# A nanobody against ferrous iron transport protein A

A proline, followed at once by a second, marks a surface loop of ferrous iron transport protein A (FeoA) from Bacillota. This loop, the neighboring strands and a helical patch form the site considered here for a nanobody binder. Every structure and outcome below is computed, by comparing predicted interfaces, and none is measured.

Target sequence: MTLDKLGPGQAGVILELNTGGGMRRRLMDLGFSAGEHVECVLKSPPGDPRAYLVRGTVTALRGKDAAEITVRAEDGACNMCLAARCNSGAENKEG

Starting nanobody: QVQLQESGGGLVAAGGSLRLSCAASGNIDNIVLTGWYRQAPGKERELVASIFSNGITLYADSVKGRFTISRDNAKNTVYLAMASLKPEDTAVYYCAALDIDYINPGANLHDQLNYWGQGTQVTVSS

The predicted pose of the binder on its target:
């Protein structure tokens, strides 16, 4: 699936950056790389912007740029329908 | 327009505790992120902690395990509980908030806060 399909509170693992040129370089500088955990923390109802947590940094992205990032969703114990938030504390942010 | 009102600062001995409050008023429907920043004399302002509208929290490494950010949605108030205070925590603490309409894509969100309080002094004596 692509990153733009993660809703707020949903997480995944980055598989591939299919963004071109300068955007790919910028994303890598902001911590986006294959194998990294990513969580959607904000998604605007009008479409843009979105915000994603990767390696402790929150990056705003347009939906078109998020759609160029392939992810594997990993939210077996926490999903939007059963728990709006998995935890209200800080313990699920960093290992 | 959003107004942010900080309270709870003061003088406290090292090892002590304080709780800062940030009450928000005005057109707050578009606020998606509220954070605490601090600035010590001669230093740059730095992020301390932030909380998103969905309850996700982030902390600076220097305060993890000592500070807790929380929100009371009924009162539109964000709190910063500070424990085990050190002299190095002495600073003016600012509440800041981000309106979703001010976000620039392709950049770090915490550099884009567009509403700021007046600040509250926290002084930790040794």
């Amino acid at each position: 699936m692509t990153l733009d399909k993660l809703g707020p509170g949903q997480a995944g693992v980055i598989l591939e950056l299919n963004t071109g040129g300068g955007m790919r370089r910028r994303l890598m500088d902001l911590g986006f790389s294959a194998g990294e955990h990513v969580e959607c923390v904000l998604k605007s109802p009008p479409g843009d912007p979105r915000a994603y947590l990767v390696r402790g940094t929150v990056t705003a992205l347009r939906g078109k740029d998020a759609a160029e990032i392939t992810v594997r969703a990993e939210d077996g114990a926490c999903n939007m329908c059963l728990a709006a938030r998995c935890n209200s504390g800080a313990e699920n942010k960093e290992g | 327009q959003v107004q942010l009102q900080e309270s709870g600062g003061g003088l406290v001995a090292a090892g002590g505790s304080l709780r800062l409050s940030c009450a928000a008023s005005g057109n707050i429907d578009n606020i998606v992120l509220t954070g605490w920043y601090r600035q010590a004399p001669g230093k740059e302002r730095e992020l301390v902690a932030s909380i998103f509208s969905n309850g996700i929290t982030l902390y600076a490494d220097s305060v993890k395990g000592r500070f807790t950010i929380s929100r009371d949605n009924a009162k539109n108030t964000v709190y910063l509980a500070m424990a085990s205070l050190k002299p190095e925590d002495t600073a003016v603490y600012y509440c800041a908030a981000l309106d979703i309409d001010y976000i620039n894509p392709g950049a770090n969100l915490h550099d884009q806060l567009n509403y700021w309080g007046q600040g509250t002094q926290v002084t930790v004596s040794s």

Residues are numbered sequentially along each chain, not by an antibody scheme. All changes are in the binder, and each mutant is made from and compared with the baseline, the best design up to that point.

1. Gly106, in the binder's CDR3 loop, makes a backbone-to-backbone hydrogen bond with target Ala60. If we introduced Gly106Met, should we expect the binder to improve? Yes, improvement is expected, and the change enters the baseline. Methionine keeps the hydrogen bond and adds contacts with Met23, Arg26 and Leu27 on a target helix. Its flexible, nonpolar side chain probably covers a greasy patch that glycine leaves open.

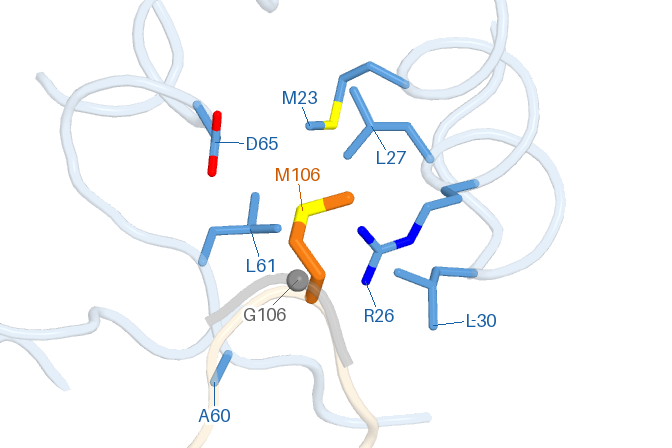
Gly106Met near target Met23, Arg26, Leu27 and Ala60, with the old side chain gray, the new one orange and target residues blue. Only one of the repeated predictions is pictured each time, with dashes for its possible hydrogen bonds; the text goes by what most predictions agree on, which may be fewer bonds.

2. Binder Ile103, also in CDR3, rests against Pro49 in a target loop. Does Ile103Asp improve predicted binding? No, it makes it far worse. The mutant cannot be placed on the target with confidence, so its contacts are unknown. A plausible reason is that aspartate gives up nonpolar packing and brings a charge to a proline ring that cannot compensate for it.

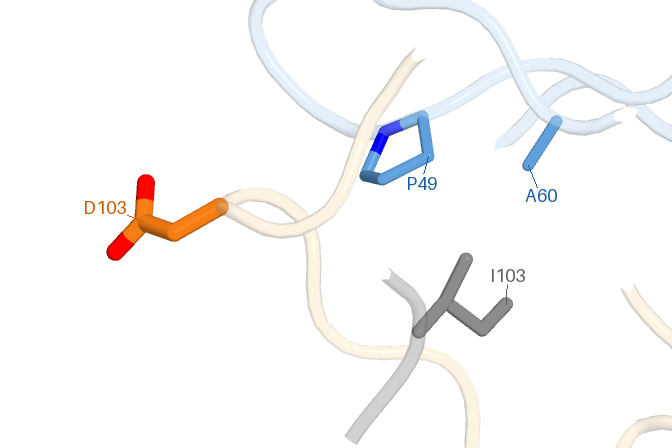
Ile103Asp, laid onto the earlier design's pose, with target Pro49 and Ala60.

3. Ala107 in CDR3 holds target Ala60 through a backbone hydrogen bond. Might the Ala107Met mutant be expected to bind more poorly? No, predicted binding is similar, and alanine stays. The hydrogen bond remains and the longer side chain finds no new contact, which suggests that this position contributes mainly through its backbone.

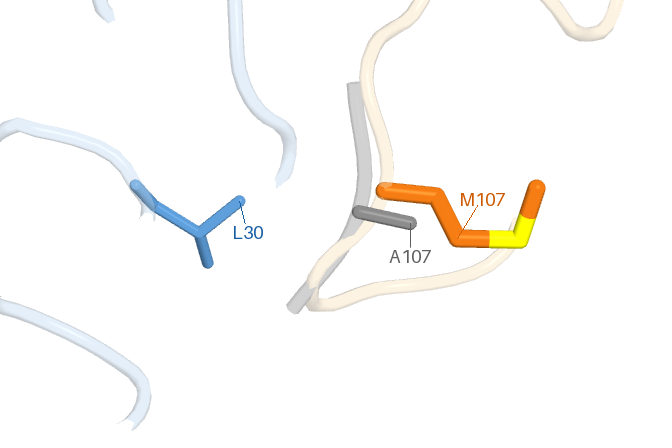
Ala107Met with target Leu30.

4. Binder Leu58, in CDR2, only grazes target Leu53 and Val58, while Ile103 lies against target Pro49. With Leu58Phe/Ile103Tyr, should we expect an improvement? No, expect a large decline. No reliable pose emerges. Two aromatic rings may be more than the interface can accommodate, but the changes come together, so neither can be blamed alone.

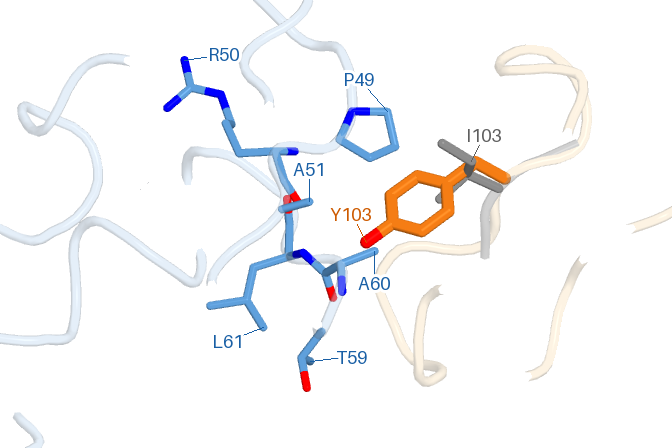
Ile103Tyr, laid onto the earlier design's pose, with target Pro49, Ala51, Ala60 and Leu61.

5. Binder Leu58 sits at the fringe of target Leu53 and Val58, and Ala107 bonds to the backbone of target Ala60. Does Leu58Tyr/Ala107Phe improve predicted binding? No, it makes it worse. Tyr58 now packs against both of those target residues and hydrogen-bonds to the backbone of target Gly56, while Phe107 keeps just the existing backbone bond. These contacts do not explain the decline, and neither change is tested alone.

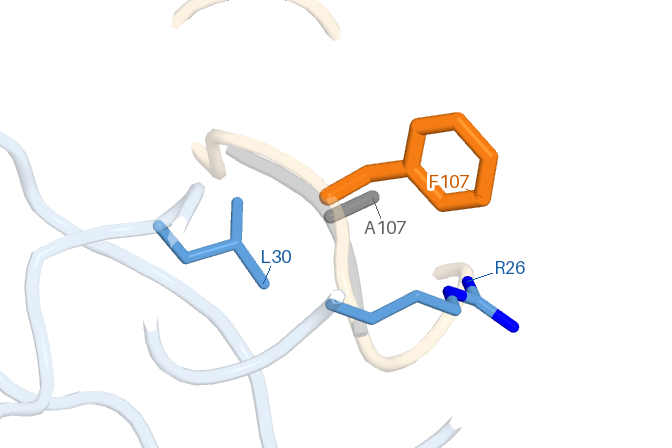
Ala107Phe with target Arg26 and Leu30.

6. Ile100 in CDR3 touches target Ser44, just before the paired prolines. Might Ile100Tyr be expected to bind more poorly? No, it should bind better, and it joins Met106 in the baseline. Tyrosine keeps the Ser44 contact and extends to target Pro45 and Pro46. Aromatic rings stack well against proline rings, which is a likely source of the gain.

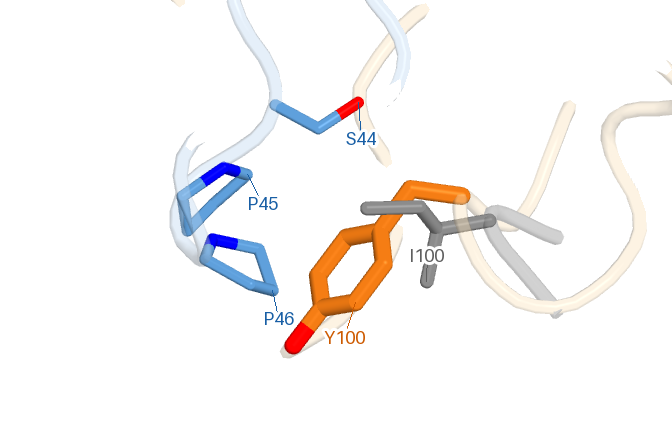
Ile100Tyr with target Ser44, Pro45 and Pro46.

7. Binder Tyr100 now lies along target Ser44, Pro45 and Pro46. If we introduced Tyr100Ser, should we expect the binder to improve? No, expect a decline. Serine hardly reaches Ser44 and misses both prolines. Elsewhere, binder Phe52 gains contact with target Val58 and binder Ile56 loses target Pro8. A hydroxyl group without the ring seems unable to hold this loop.

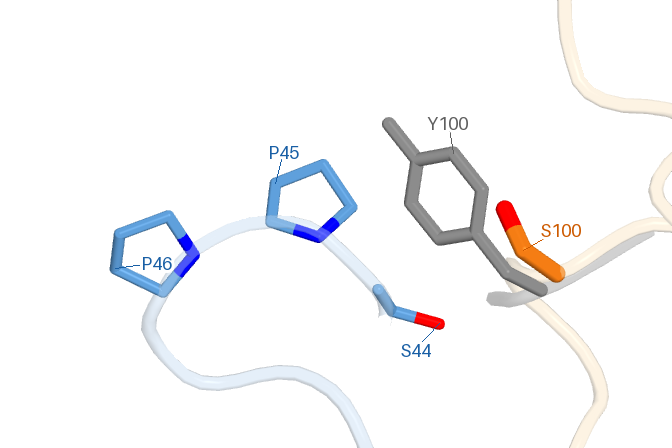
Tyr100Ser with target Ser44, Pro45 and Pro46.

8. In the baseline, binder Met106 nestles among target Met23, Arg26, Leu27 and Leu30, and its backbone hydrogen-bonds to Arg26 and Ala60. Does Met106Lys improve predicted binding? No, it makes it far worse. Lysine keeps both bonds but packs only against Met23. The pose shifts, separating binder Ile56 from target Pro8 and binder Pro105 from target Leu61. Lysine is also long and flexible, so the likely fault is its positive charge, set among leucines and beside an arginine.

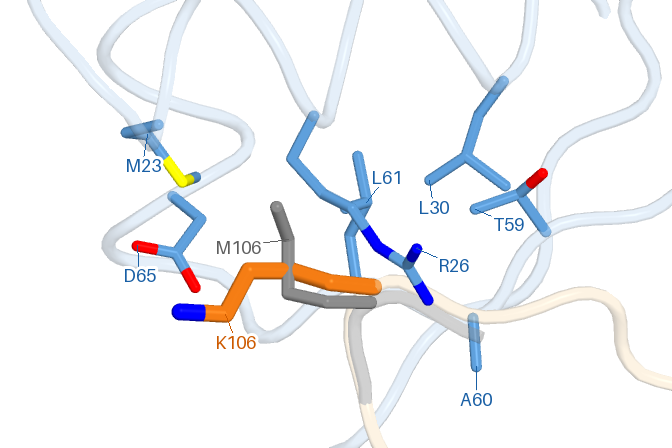
Met106Lys with target Met23, Arg26, Leu30 and Ala60.

9. Pro105 in CDR3 sits against target Leu61 and Arg62. Might Pro105Leu be expected to bind more poorly? No, predicted binding is about the same, and proline is kept. Leucine adds target Pro49 and Ala60, and in a shifted pose binder Met106 reaches target Leu61 and binder Leu109 reaches target Ala51. The extra packing brings no net benefit, perhaps because the loop loses proline's rigidity.

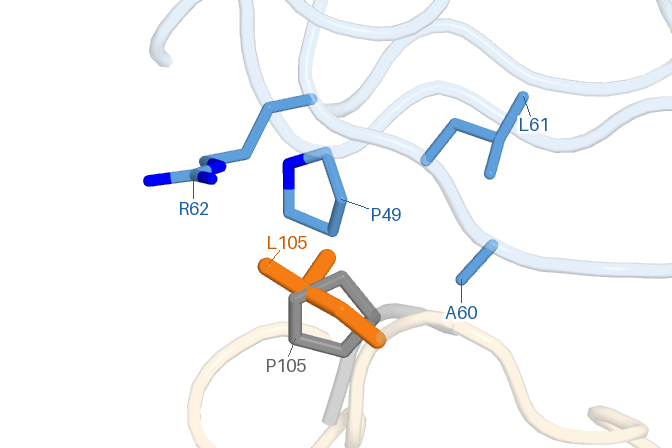
Pro105Leu with target Pro49, Ala60, Leu61 and Arg62.

10. Binder Tyr100 covers target Ser44 through Pro46, and Ile103 meets target Pro49. Should we expect Tyr100Ser/Ile103Met to improve the binder? No, expect a large decline. Ser100 has no lasting target contact, while Met103 touches target Leu42 and Pro49. Binder Phe52 and Leu109 gain contacts, but the links from Ile56 to target Pro8 and from Pro105 to target Leu61 go. Tyr100Ser alone costs less, so methionine probably adds to the damage, at least in this pairing.

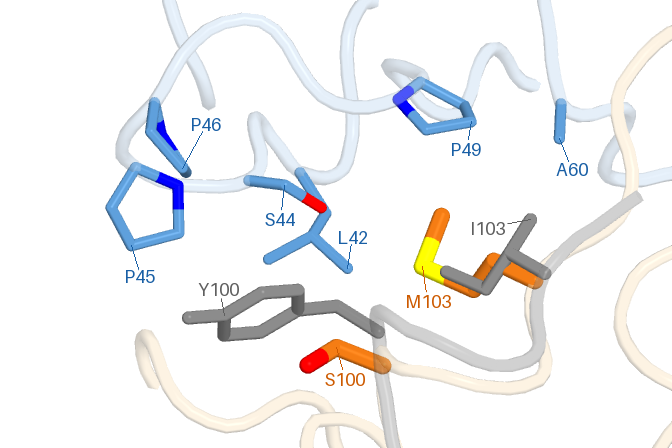
Tyr100Ser/Ile103Met with target Leu42, Ser44, Pro45, Pro46 and Pro49.

11. Asn104 in CDR3 makes only glancing contact with target Ala60. Does Asn104Gly improve predicted binding? No, it makes it worse. Glycine brushes Ala60 just as lightly, but its neighbors suffer: binder Pro105 loses target Leu61, and Met106 loses target Leu30. Asparagine may help shape the loop, so that a more flexible glycine leaves those residues less well placed.

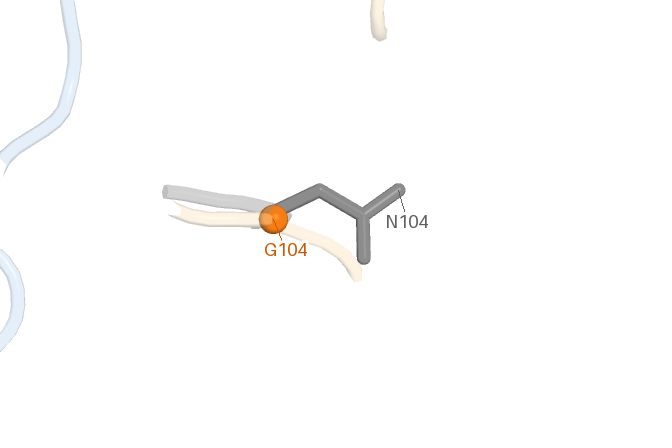
Asn104Gly, with no target residue close enough to be drawn.

12. The side chain of binder Ile103 packs against target Pro49. Might Ile103Phe be expected to bind more poorly? Yes, poorer binding is expected. The ring touches target Asp48, Pro49 and Arg62, but the pose moves. Binder Met106 trades target Leu30 for Leu61, while Pro105 loses Leu61 and Ile56 loses target Pro8. Phenylalanine appears too bulky to fit here without disturbing the rest of the interface.

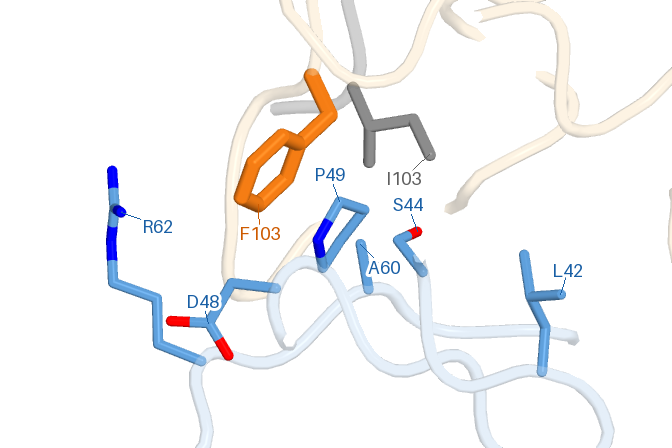
Ile103Phe with target Asp48, Pro49 and Arg62.

13. Asn54 in CDR2 hydrogen-bonds to the backbone of target Val41, and Leu109 in CDR3 both packs against target Val58 and pairs with its backbone. If we introduced Asn54Glu/Leu109Val, should we expect the binder to improve? Yes, improvement is expected, and both changes enter the baseline. Glu54 gives up the Val41 bond and leans on target Pro8. Val109 keeps both Val58 interactions and adds target Ala60, while binder Phe52 gains Val58. Valine favors an extended backbone and may suit pairing with a target strand, but the credit cannot be divided between the changes.

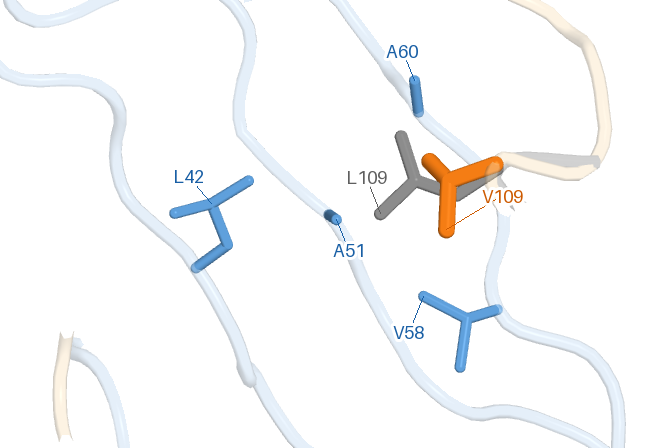
Leu109Val with target Leu42, Ala51, Val58 and Ala60.

14. Val32, in CDR1, packs against Leu42 on a target strand. Does Val32Met improve predicted binding? No, it makes it far worse. Methionine still touches Leu42, and binder Leu58 even gains contact with target Leu53, so the contacts do not account for the drop. One possibility is that this spot needs valine's compact shape as well as its nonpolar character.

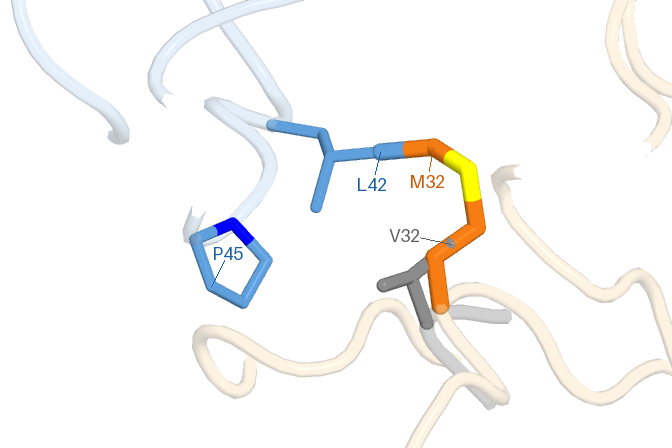
Val32Met with target Leu42 and Pro45.

15. Binder Ile103 still has target Pro49 as its partner. Might Ile103Thr be expected to bind more poorly? Yes, weaker binding is predicted. Threonine keeps the Pro49 contact, but binder Pro105 slips off target Leu61. Threonine branches like isoleucine yet is smaller and more polar. Taken with the other substitutions here, this suggests that size, shape and nonpolar character all matter.

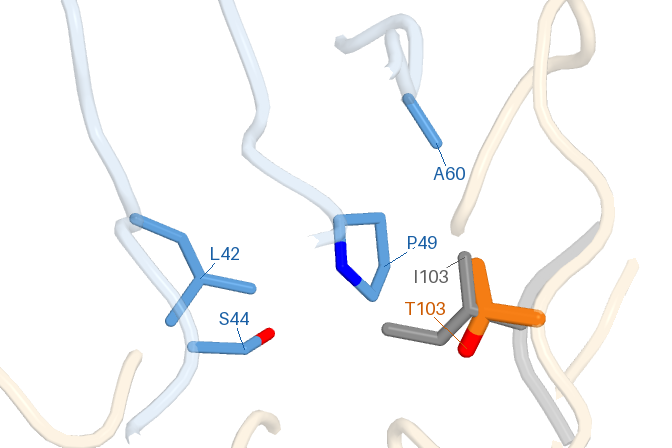
Ile103Thr with target Leu42, Ser44, Pro49 and Ala60.

16. The ring of binder Tyr100 spans target Ser44, Pro45 and Pro46. With Tyr100Leu, should we expect an improvement? No, expect a decline. Leucine touches target Ser44 and Pro49 but leaves the paired prolines uncovered. Isoleucine and serine miss them too, so tyrosine's advantage probably lies in its reach and flat face, beyond simple greasiness.

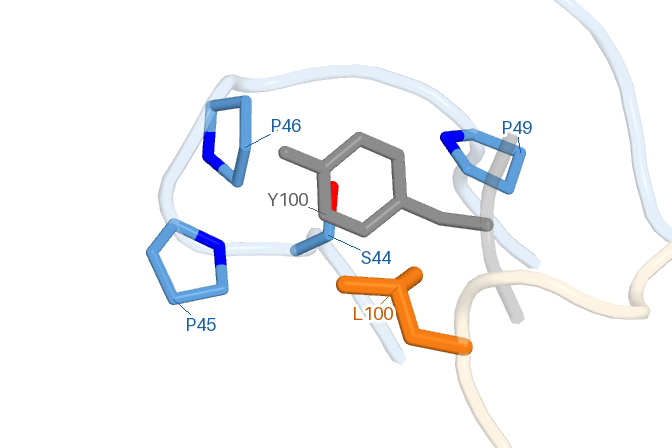
Tyr100Leu with target Ser44, Pro45, Pro46 and Pro49.

17. Binder Val32 makes a nonpolar contact with target Leu42. Does Val32Asp improve predicted binding? No, it makes it worse. Aspartate keeps Leu42 and adds both packing and a hydrogen bond with target Ser44. That bond probably fails to repay the cost of stripping water from a charged group next to a leucine.

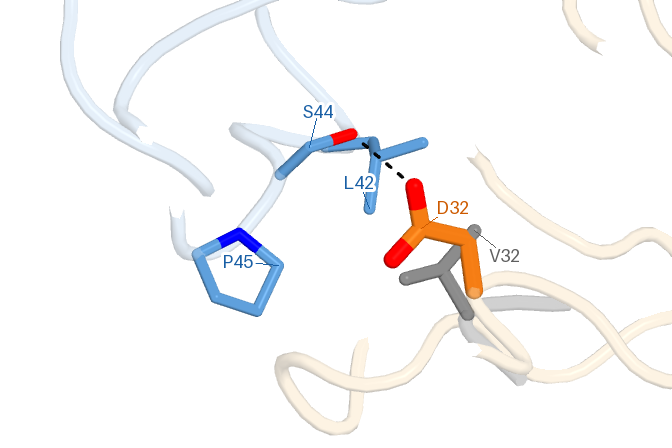
Val32Asp with target Leu42, Ser44 and Pro45.

18. Phe52 in CDR2 lies across target Val41, Leu42 and Val58. Might Phe52Asn be expected to bind more poorly? Yes, much poorer binding is expected. Asparagine hydrogen-bonds to the backbone of Val41 and still touches Leu42, but it no longer packs against either valine. One polar bond seems a poor exchange for a ring that covers three nonpolar side chains.

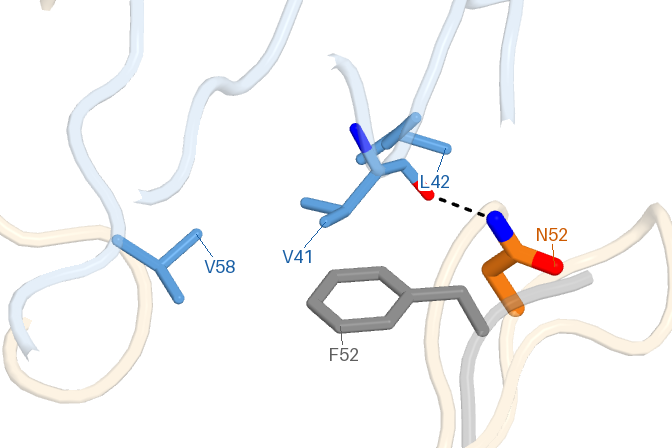
Phe52Asn with target Val41, Leu42 and Val58.

19. Binder Pro105 rests on target Leu61 and Arg62. If we introduced Pro105Thr, should we expect the binder to improve? No, expect no meaningful change, and proline remains. Threonine keeps both contacts and adds target Ala60. Since leucine is also roughly neutral, this position appears to tolerate quite different side chains that preserve those contacts.

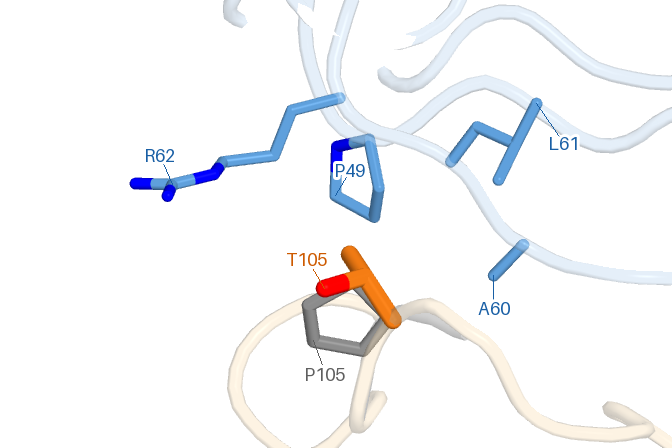
Pro105Thr with target Pro49, Ala60, Leu61 and Arg62.

The best design overall carries Asn54Glu/Ile100Tyr/Gly106Met/Leu109Val. It is predicted to bind far better than the starting nanobody, and its interface is modelled with confidence.

Final nanobody: QVQLQESGGGLVAAGGSLRLSCAASGNIDNIVLTGWYRQAPGKERELVASIFSEGITLYADSVKGRFTISRDNAKNTVYLAMASLKPEDTAVYYCAALDYDYINPMANVHDQLNYWGQGTQVTVSS

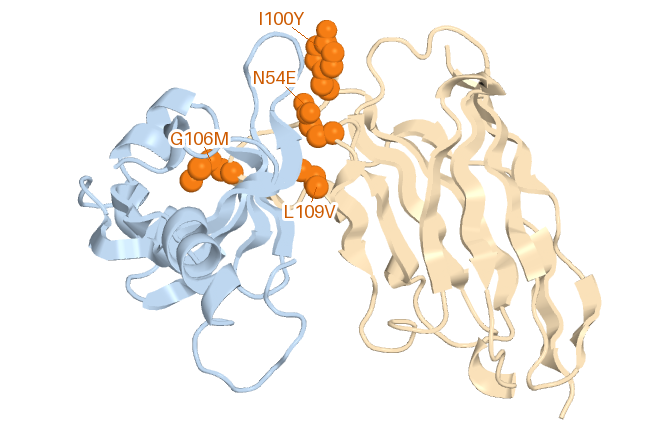
The whole final complex, with the target pale blue, the binder pale orange and the side chains that differ from the start as orange spheres.

For this target, the predictions favor well-fitted nonpolar side chains around a CDR3 loop whose backbone hydrogen-bonds to target Val58 and Ala60 through binder positions 106, 107 and 109. They favor methionine at 106 for the helical patch of target Met23, Arg26, Leu27 and Leu30, and tyrosine at 100 for target Pro45 and Pro46. The binder also does best with phenylalanine at 52 over target Val41, Leu42 and Val58, compact valine at 32 against target Leu42, and isoleucine at 103 against target Pro49. Glu54 and Val109 are favored as a pair. Position 105 is permissive, and methionine at 107 is tolerated without benefit.

The predictions argue against charge at binder positions 32, 103 and 106, small polar replacements at 52, 100 and 103, extra bulk at 32 and 103, and glycine at 104. An added contact or hydrogen bond is not enough to predict a gain, especially when it costs nonpolar packing or moves neighboring residues out of place.